The target is the HepT-like ribonuclease domain-containing protein from Rhizobium rhizogenes.

Target sequence: MTGTRNLRPQRRRWRRSPCFACNPCFQTEVCDAAPAFRRQGLAMTTQGPVYYLDRMQKAADEACLFARGMNGAAFAGNKLVQSAVAYSLCVIGAAAVELLEKHPEFEPEHPEVRWNELRDMGKRLLFDEASMGVEDLWTAVAHAVPELLSQLEAIRHWRAEGE

Starting minibinder: DDKIIIKALIKALKFVIKKAIRKIMSYFKKKKDDDDDDDDDDDIIDKILKKLRKELKEIIKTVLKPLKKKLN

Predicted complex (target, then binder):
């Protein structure tokens, strides 16, 4: 892939020009079909915001699924669910980091989302576990994640309506 | 139901293993800077592995409780 025969041709795509300057080509992104080759190239191209938002929503849905029907005491006694939820929260945080690195305009456009908390959460879970105890995990899955899901749904409706 | 438990198990295992790997990588990064003898390596890595083993045991116990109940 990048191993292109070492020639640009790779193409990156043809010229890069249009896709990078403007966006309507997301479809071509799906880039699609033909796409068997393009699928191999997709790892090299910048993903649109929807890609990262979908990853966040899927991970948030899974976190809620794992904790469904629990209260805080049941969650505190279940190491399986705690660890599964922690993983899902890390995925949310990582996707938020990448979204805002690739599309920094997204943060000021959606200030209702607590972006700093999402990004910080992933780091704390992996690198500073003393700062994210069981009560913090419960607060995240019981309150922060449902709030995020509602916000992601609103963002999806806003975009669909504007297009 | 069983599919949800299996999904949770996979994610839980990914998390505890990822934490352990990150701690080990962080240790070797720090050791590269210190240029020190290896006397402490076994102790620190052993502590990380003991914690990983403990966390894995807790997860497995949680999964096995329903299974024991079914067998009886």
């Amino acid at each position: 892939m990048t191993g292109t025969r070492n020639l640009r041709p790779q193409r990156r795509r043809w010229r890069r020009s249009p896709c990078f300057a403007c966006n309507p080509c997301f479809q071509t992104e799906v880039c699609d079909a033909a796409p068997a080759f393009r699928r191999q190239g997709l790892a090299m191209t910048t993903q649109g915001p929807v890609y990262y938002l979908d990853r966040m929503q899927k991970a948030a849905d899974e976190a809620c699924l794992f904790a469904r029907g629990m209260n805080g005491a049941a969650f505190a006694g279940n190491k399986l669910v705690q660890s599964a939820v922690a993983y899902s929260l890390c995925v949310i945080g990582a996707a938020a980091v990448e979204l805002l690195e690739k599309h920094p305009e997204f943060e000021p456009e959606h200030p209702e989302v607590r972006w700093n908390e999402l990004r910080d959460m992933g780091k704390r879970l992996l690198f500073d576990e003393a700062s994210m105890g069981v009560e913090d995990l419960w607060t995240a899955v019981a309150h922060a994640v449902p709030e995020l899901l509602s916000q992601l749904e609103a963002i999806r409706h806003w975009r669909a309506e504007g297009e | 139901d069983d599919k949800i438990i299996i999904k949770a198990l996979i994610k839980a295992l990914k998390f505890v293993i990822k934490k352990a790997i990150r701690k080990i990588m962080s240790y070797f990064k720090k050791k590269k800077d210190d240029d020190d003898d290896d006397d402490d390596d076994d102790d620190i890595i052993d502590k990380i592995l003991k914690k990983l083993r403990k966390e894995l045991k807790e997860i497995i116990k949680t999964v096995l409780k329903p299974l024991k109940k079914k067998l009886n």

All structures and binding effects described here are computed, not measured.

The first mutant takes the binder's Ala8 to Lys, and predicted binding worsens sharply. Ala8, in the binder's first helix, sits against the target's Phe66 and Leu80. With lysine there, no reliable bound arrangement emerges. The likely reason is that a long, charged side chain cannot fit where a single methyl group meets two hydrophobic residues. The starting design remains the baseline.

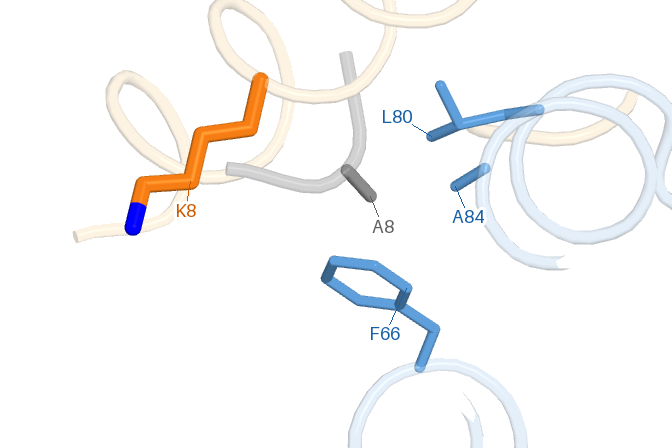
Ala8 to Lys, laid onto the earlier pose near the target's Phe66, Leu80 and Ala84, with the old side chain gray, the new one orange and target residues blue. Throughout, dashed lines are the polar contacts of just the one model drawn; the text goes by what most predictions agree on, which may be fewer bonds.

If you change the binder's Glu58 to Asp, predicted binding stays about where it was. Glu58, in the second helix, only grazes the target's Lys79. Aspartate rests against that lysine, and the binder's Lys19 gains packing with the target's Glu129. The swap shortens the side chain but keeps its negative charge, which may be why it matters so little. It is not kept.

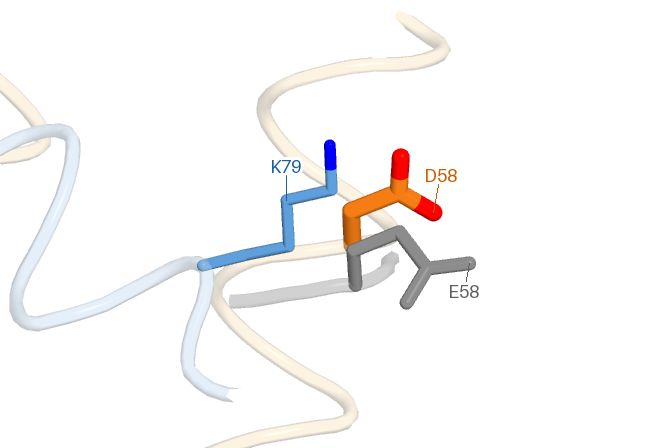
Glu58 to Asp beside the target's Lys79.

In terms of predicted binding, swapping the binder's Ala8 to Val makes it inferior to the baseline. Valine keeps alanine's contacts with the target's Phe66 and Leu80 and also reaches Val81 and Ala84, but the pose shifts. The binder's Leu9 and Val63 lose the target's Leu80, and its Phe15 loses the target's Leu126. Since both a charged and a hydrophobic replacement fare badly here, size is the probable problem: extra local contacts seem to come at the expense of the wider fit. Ala8 stays.

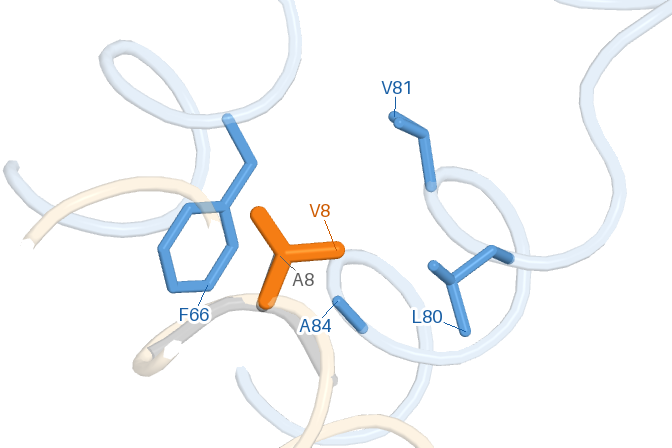
Ala8 to Val among the target's Phe66, Leu80, Val81 and Ala84.

With the binder's Ile5 changed to Ser, the target is predicted to be engaged far worse than by the baseline. Ile5, in the first helix, makes only glancing contact with the target's Leu80, yet the serine mutant has no dependable pose. So faint a contact does not explain so large a loss. Isoleucine may support the binder's own packing, which a small polar residue with a weaker helical preference would do poorly. Ile5 is retained.

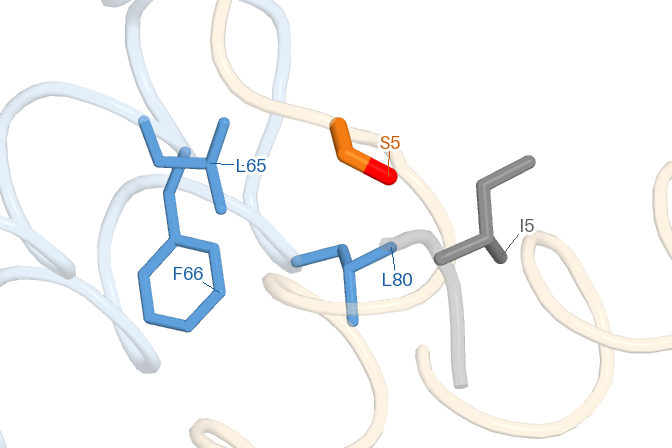
Ile5 to Ser, laid onto the earlier pose near the target's Leu65, Phe66 and Leu80.

In silico, changing the binder's Lys14 to Phe should leave affinity about the same. Lys14 lies in the first helix against the target's Tyr87, and phenylalanine takes over that contact without adding another. The hydrocarbon stretch of lysine apparently covers the tyrosine about as well as an aromatic ring does. The baseline is unchanged.

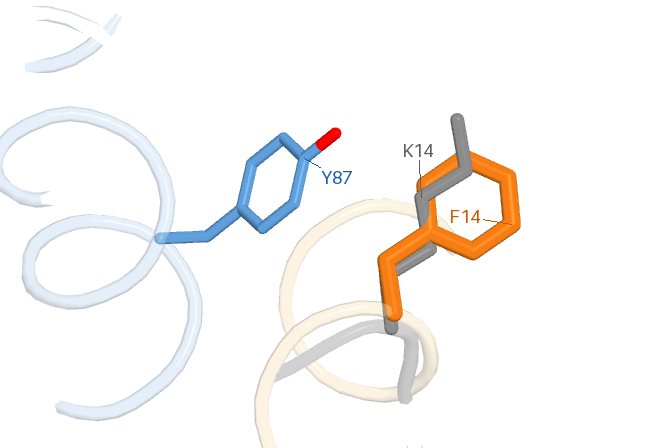
Lys14 to Phe against the target's Tyr87.

The mutant taking the binder's Lys18 to Tyr is predicted to bind more weakly than the baseline. Both side chains reach from the first helix to the target's Leu126. With tyrosine, however, the binder's Phe15 loses the target's Leu125 and Leu126, and its Ala12 loses the target's Ala84. A broad, rigid ring one turn from Phe15 may disturb packing that a flexible lysine accommodates. The swap is dropped.

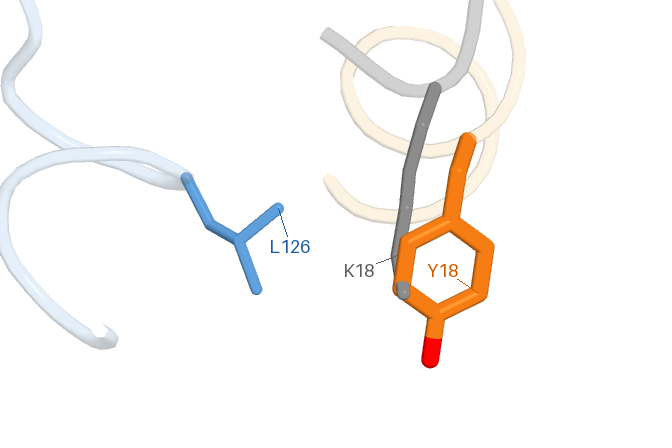
Lys18 to Tyr next to the target's Leu126.

For the swap of the binder's Arg22 to Met, predicted binding improves. Arg22, further along the first helix, lies against the target's Phe127, and methionine has the same partner. The gain therefore seems to come from the character of the contact. Methionine offers the ring a flexible, nonpolar surface, with no charged group to pull partly out of water. This mutant becomes the baseline, and Met22 is carried forward.

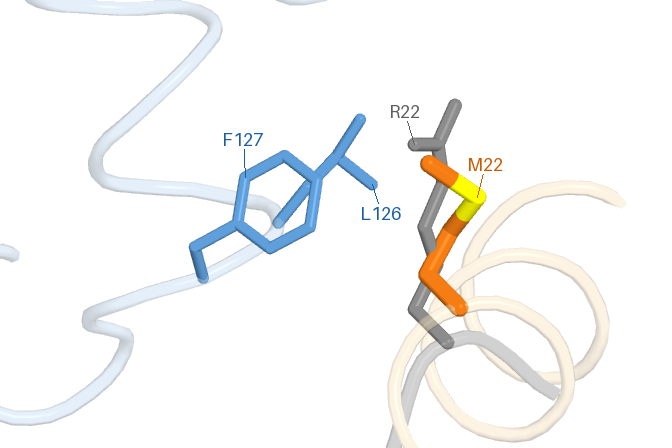
Arg22 to Met near the target's Leu126 and Phe127.

If you change the binder's Thr62 to Asn, expected binding holds roughly steady. Thr62, in the second helix, touches the target's Leu80. Asparagine keeps that contact and adds the target's loop residue Asn78, while the binder's Glu55 and Ile59 pick up the target's Lys79 and Leu80, respectively. The added contacts bring no evident benefit, suggesting that either small polar side chain serves here. The baseline keeps Thr62.

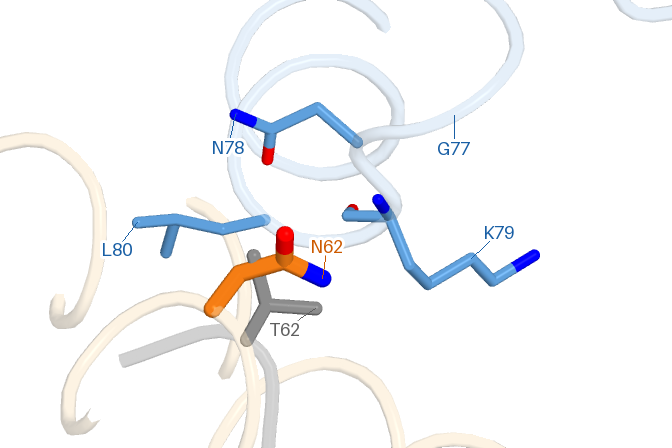
Thr62 to Asn alongside the target's Gly77, Asn78, Lys79 and Leu80.

As modelled, swapping the binder's Phe15 to Asp leaves it far inferior to the baseline in binding. Phe15 projects from the first helix into a site lined by the target's Ser83, Ala86, Tyr87, Cys90, Leu125 and Leu126. The aspartate mutant finds no convincing pose. A short carboxylate would leave much of this largely nonpolar site empty and would be costly to bury, so the ring looks like the main anchor of the interface. Phe15 stays.

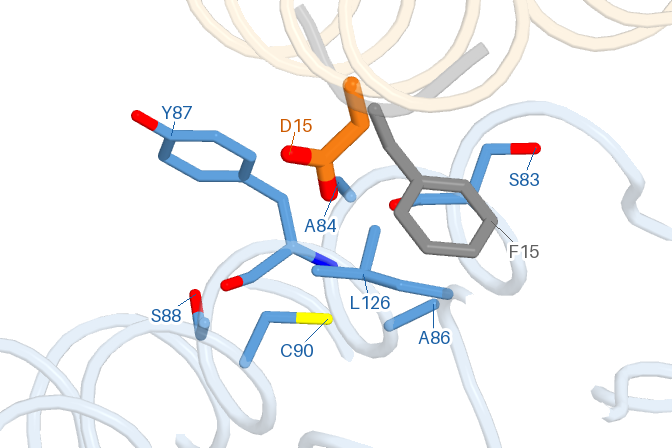
Phe15 to Asp, laid onto the earlier pose among the target's Ser83, Ala84, Ala86, Tyr87, Ser88, Cys90 and Leu126.

With the binder's Pro66 changed to Met, the target is predicted to be engaged better than by the baseline. Pro66, late in the second helix, has no consistent contact with the target. Methionine reaches the target's Leu80, and the binder's Thr62 gains the target's Asn78. Added hydrophobic cover for Leu80 is a plausible cause. Removing proline also restores a backbone hydrogen bond donor and may steady the helix, and this one swap cannot separate the two effects. The new baseline carries Met22 and Met66.

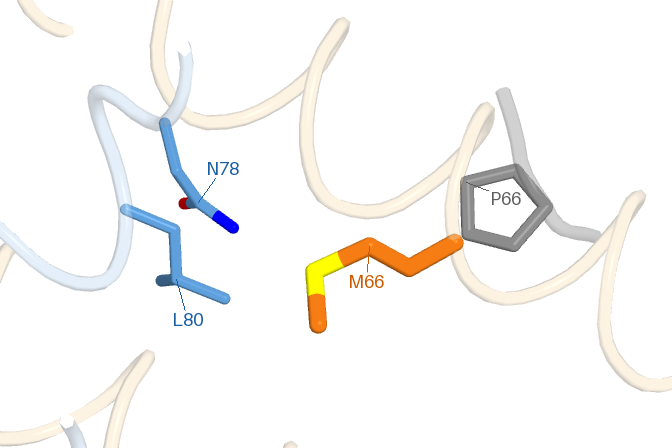
Pro66 to Met near the target's Asn78 and Leu80.

In silico, changing the binder's Glu58 to Gln should make little difference to affinity. In this baseline Glu58 rests against the target's Lys79, and glutamine does likewise. The two are similar in shape but glutamine is neutral, so a negative charge appears unnecessary at this position. The swap is not adopted.

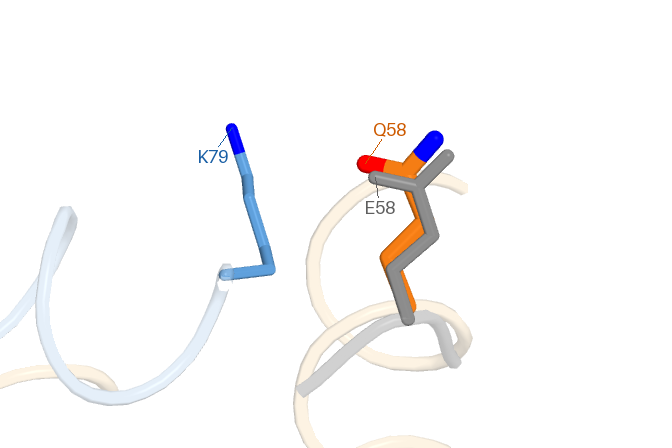
Glu58 to Gln beside the target's Lys79.

The mutant taking the binder's Glu58 to Arg is a weaker predicted binder than the baseline. Arginine still touches the target's Lys79, but now brings a positive charge close to it, and the binder's Phe15 loses the target's Leu126. Given that aspartate and glutamine are tolerated, repulsion between like charges is the simplest reading, though arginine's greater bulk could contribute. Glu58 remains.

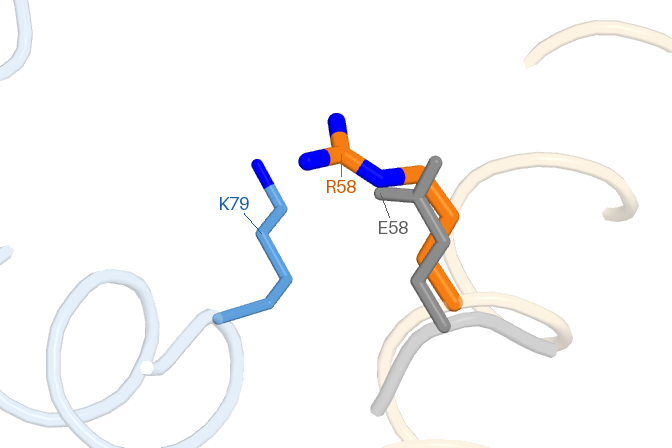
Glu58 to Arg beside the target's Lys79.

When the binder's Thr62 to Asn is tried again, now with Met66 present, predicted binding holds. Threonine here touches the target's Asn78 and Leu80. Asparagine packs with Asn78 and Lys79 and hydrogen bonds to the backbone of Lys79 and Leu80. The binder's Glu55 gains packing and a salt bridge with the target's Lys79, and its Ile59 also meets that lysine, but Met66 loses the target's Leu80. The polar gains may be offset by that lost packing, or may simply be worth little because they replace bonds to water. The baseline stands.

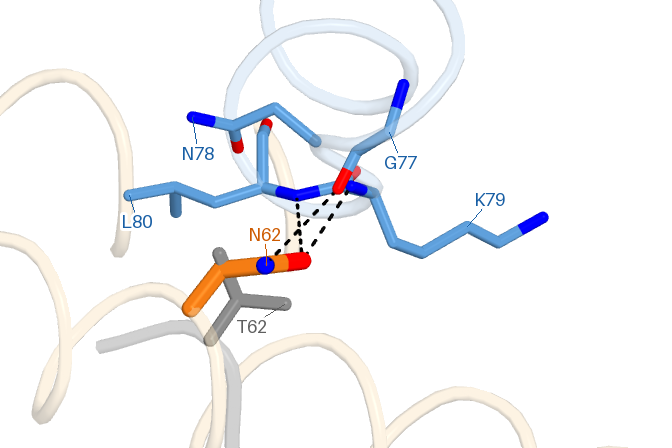
Thr62 to Asn in the Met66 background, with the target's Gly77, Asn78, Lys79 and Leu80.

If you change the binder's Lys7 to Ile, predicted binding stays put. Lys7, in the first helix, lies against the target's Phe66, as does isoleucine, so a fully nonpolar side chain seems to offer no advantage. The binder's Phe15 loses the target's Leu126 without an evident penalty, which cautions against blaming that contact alone for the weaker mutants. Lys7 is kept.

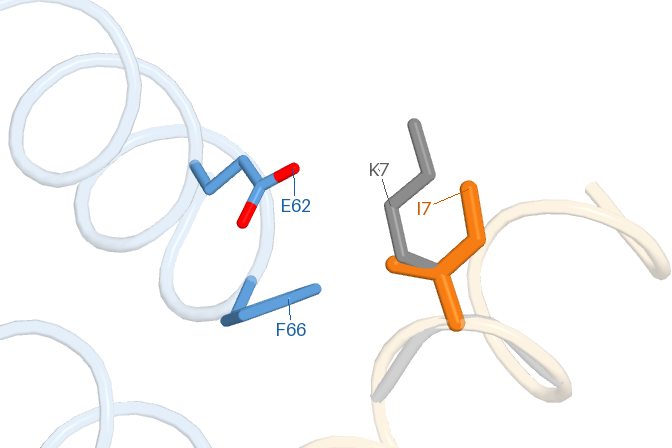
Lys7 to Ile near the target's Glu62 and Phe66.

In terms of expected binding, swapping the binder's Lys11 to Arg puts it on par with the baseline. Lys11, in the first helix, forms a salt bridge with the target's Glu62 and packs against Phe66, Ala84 and Tyr87. Arginine reproduces all of this, as suits another long side chain with a nonpolar stem and a positive tip. The baseline keeps lysine.

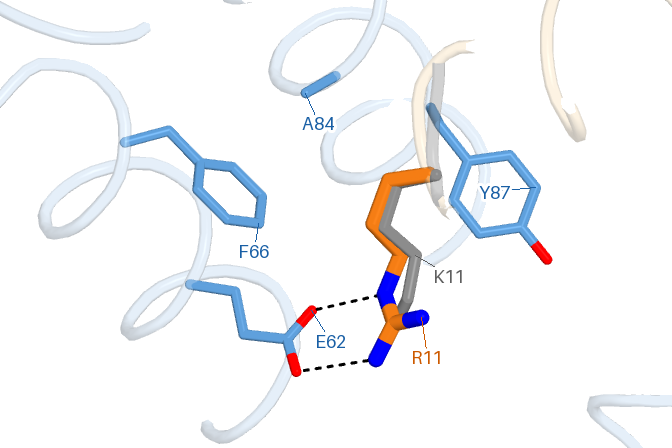
Lys11 to Arg, with the old binder laid onto the new pose, among the target's Glu62, Phe66, Ala84 and Tyr87.

With the binder's Ser26 changed to Trp, the target is predicted to be engaged about as well as by the baseline. Neither residue makes lasting contact with the target from this point on the first helix, and the binder's Phe15 again loses the target's Leu126. A large hydrophobic side chain presumably gains nothing without a surface to settle on. The swap is set aside.

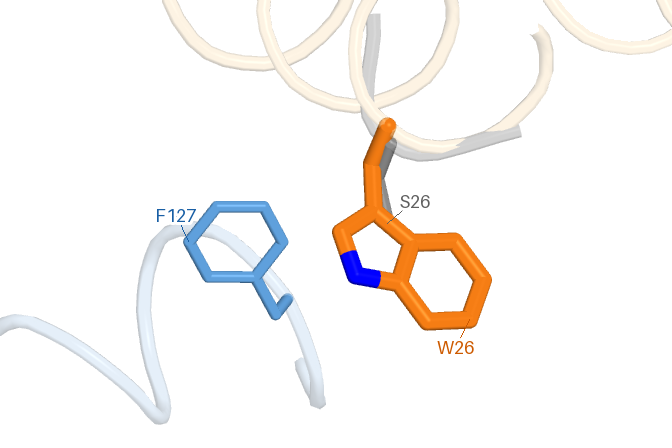
Ser26 to Trp, with the old binder laid onto the new pose, shown with the target's Phe127.

In silico, changing the binder's Lys11 to His should not appreciably alter affinity. Histidine keeps the packing with the target's Phe66, Ala84 and Tyr87, and replaces the salt bridge to Glu62 with a hydrogen bond. The binder's Lys7 now forms a salt bridge with that glutamate, while its Ala12 loses the target's Ala84. Position 11 thus seems not to need a full charge, perhaps because a neighbor can supply one. Lys11 remains in the baseline.

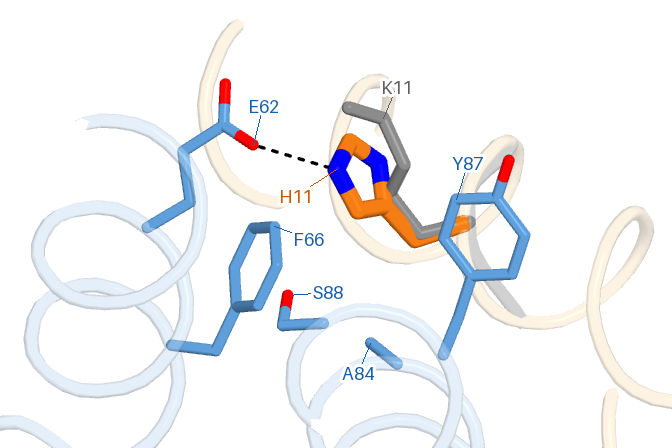
Lys11 to His among the target's Glu62, Phe66, Ala84, Tyr87 and Ser88.

The mutant taking the binder's Lys14 to Glu is predicted to bind more weakly than the baseline. Glutamate still packs against the target's Tyr87 and even adds a hydrogen bond to it, while the binder's Ala12 loses the target's Ala84. That same loss is tolerated with His11, so the contacts do not fully explain the result. Since lysine and phenylalanine both serve here, the tyrosine may prefer a broad nonpolar surface to a shorter, negatively charged side chain. The swap is not kept.

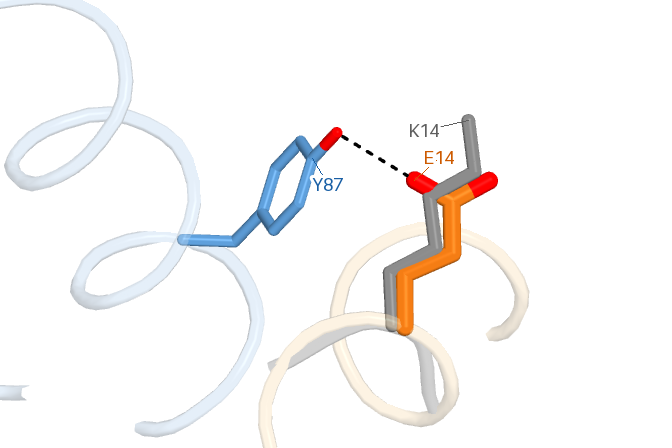
Lys14 to Glu against the target's Tyr87.

The best design overall carries two swaps, Arg22 to Met and Pro66 to Met. It is predicted to bind far better than the starting design, and its interface is modelled with confidence.

Final sequence: DDKIIIKALIKALKFVIKKAIMKIMSYFKKKKDDDDDDDDDDDIIDKILKKLRKELKEIIKTVLKMLKKKLN

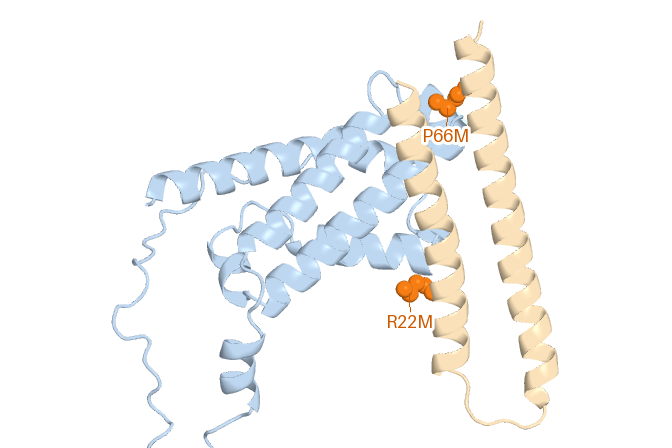
The final complex, with the target pale blue, the binder pale orange and the side chains that differ from the start as orange spheres.

For this target, the predictions favor a close-fitting hydrophobic interface carried mainly by the binder's first helix. They favor a large nonpolar anchor such as phenylalanine at binder position 15, in the site around the target's Tyr87, Cys90, Leu125 and Leu126, and a side chain as small as alanine at position 8, against the target's Phe66 and Leu80. Isoleucine at position 5 is worth preserving despite its slight contact. Methionine is favored at binder position 22, against the target's Phe127, and at 66, where it joins the binder's Leu9, Thr62 and Val63 around the target's Leu80.

Other positions allow more choice in the models. Binder position 11 takes lysine, arginine or histidine, each able to pack and to bond with the target's Glu62. Position 7 accepts lysine or isoleucine, 14 lysine or phenylalanine, 58 an acidic residue or glutamine, and 62 threonine or asparagine. The binder's Lys19, Lys23 and Lys51 form salt bridges with the target's Glu129 in the final model, but no swap tests their worth.

The predictions argue against extra bulk at binder position 8, serine at 5, an acidic residue at 14 or 15, tyrosine in place of the flexible Lys18, and a positive charge at 58 beside the target's Lys79. They give little reward for extra hydrogen bonds or contacts as such, and favor nonpolar surface that meets the target without disturbing the existing fit.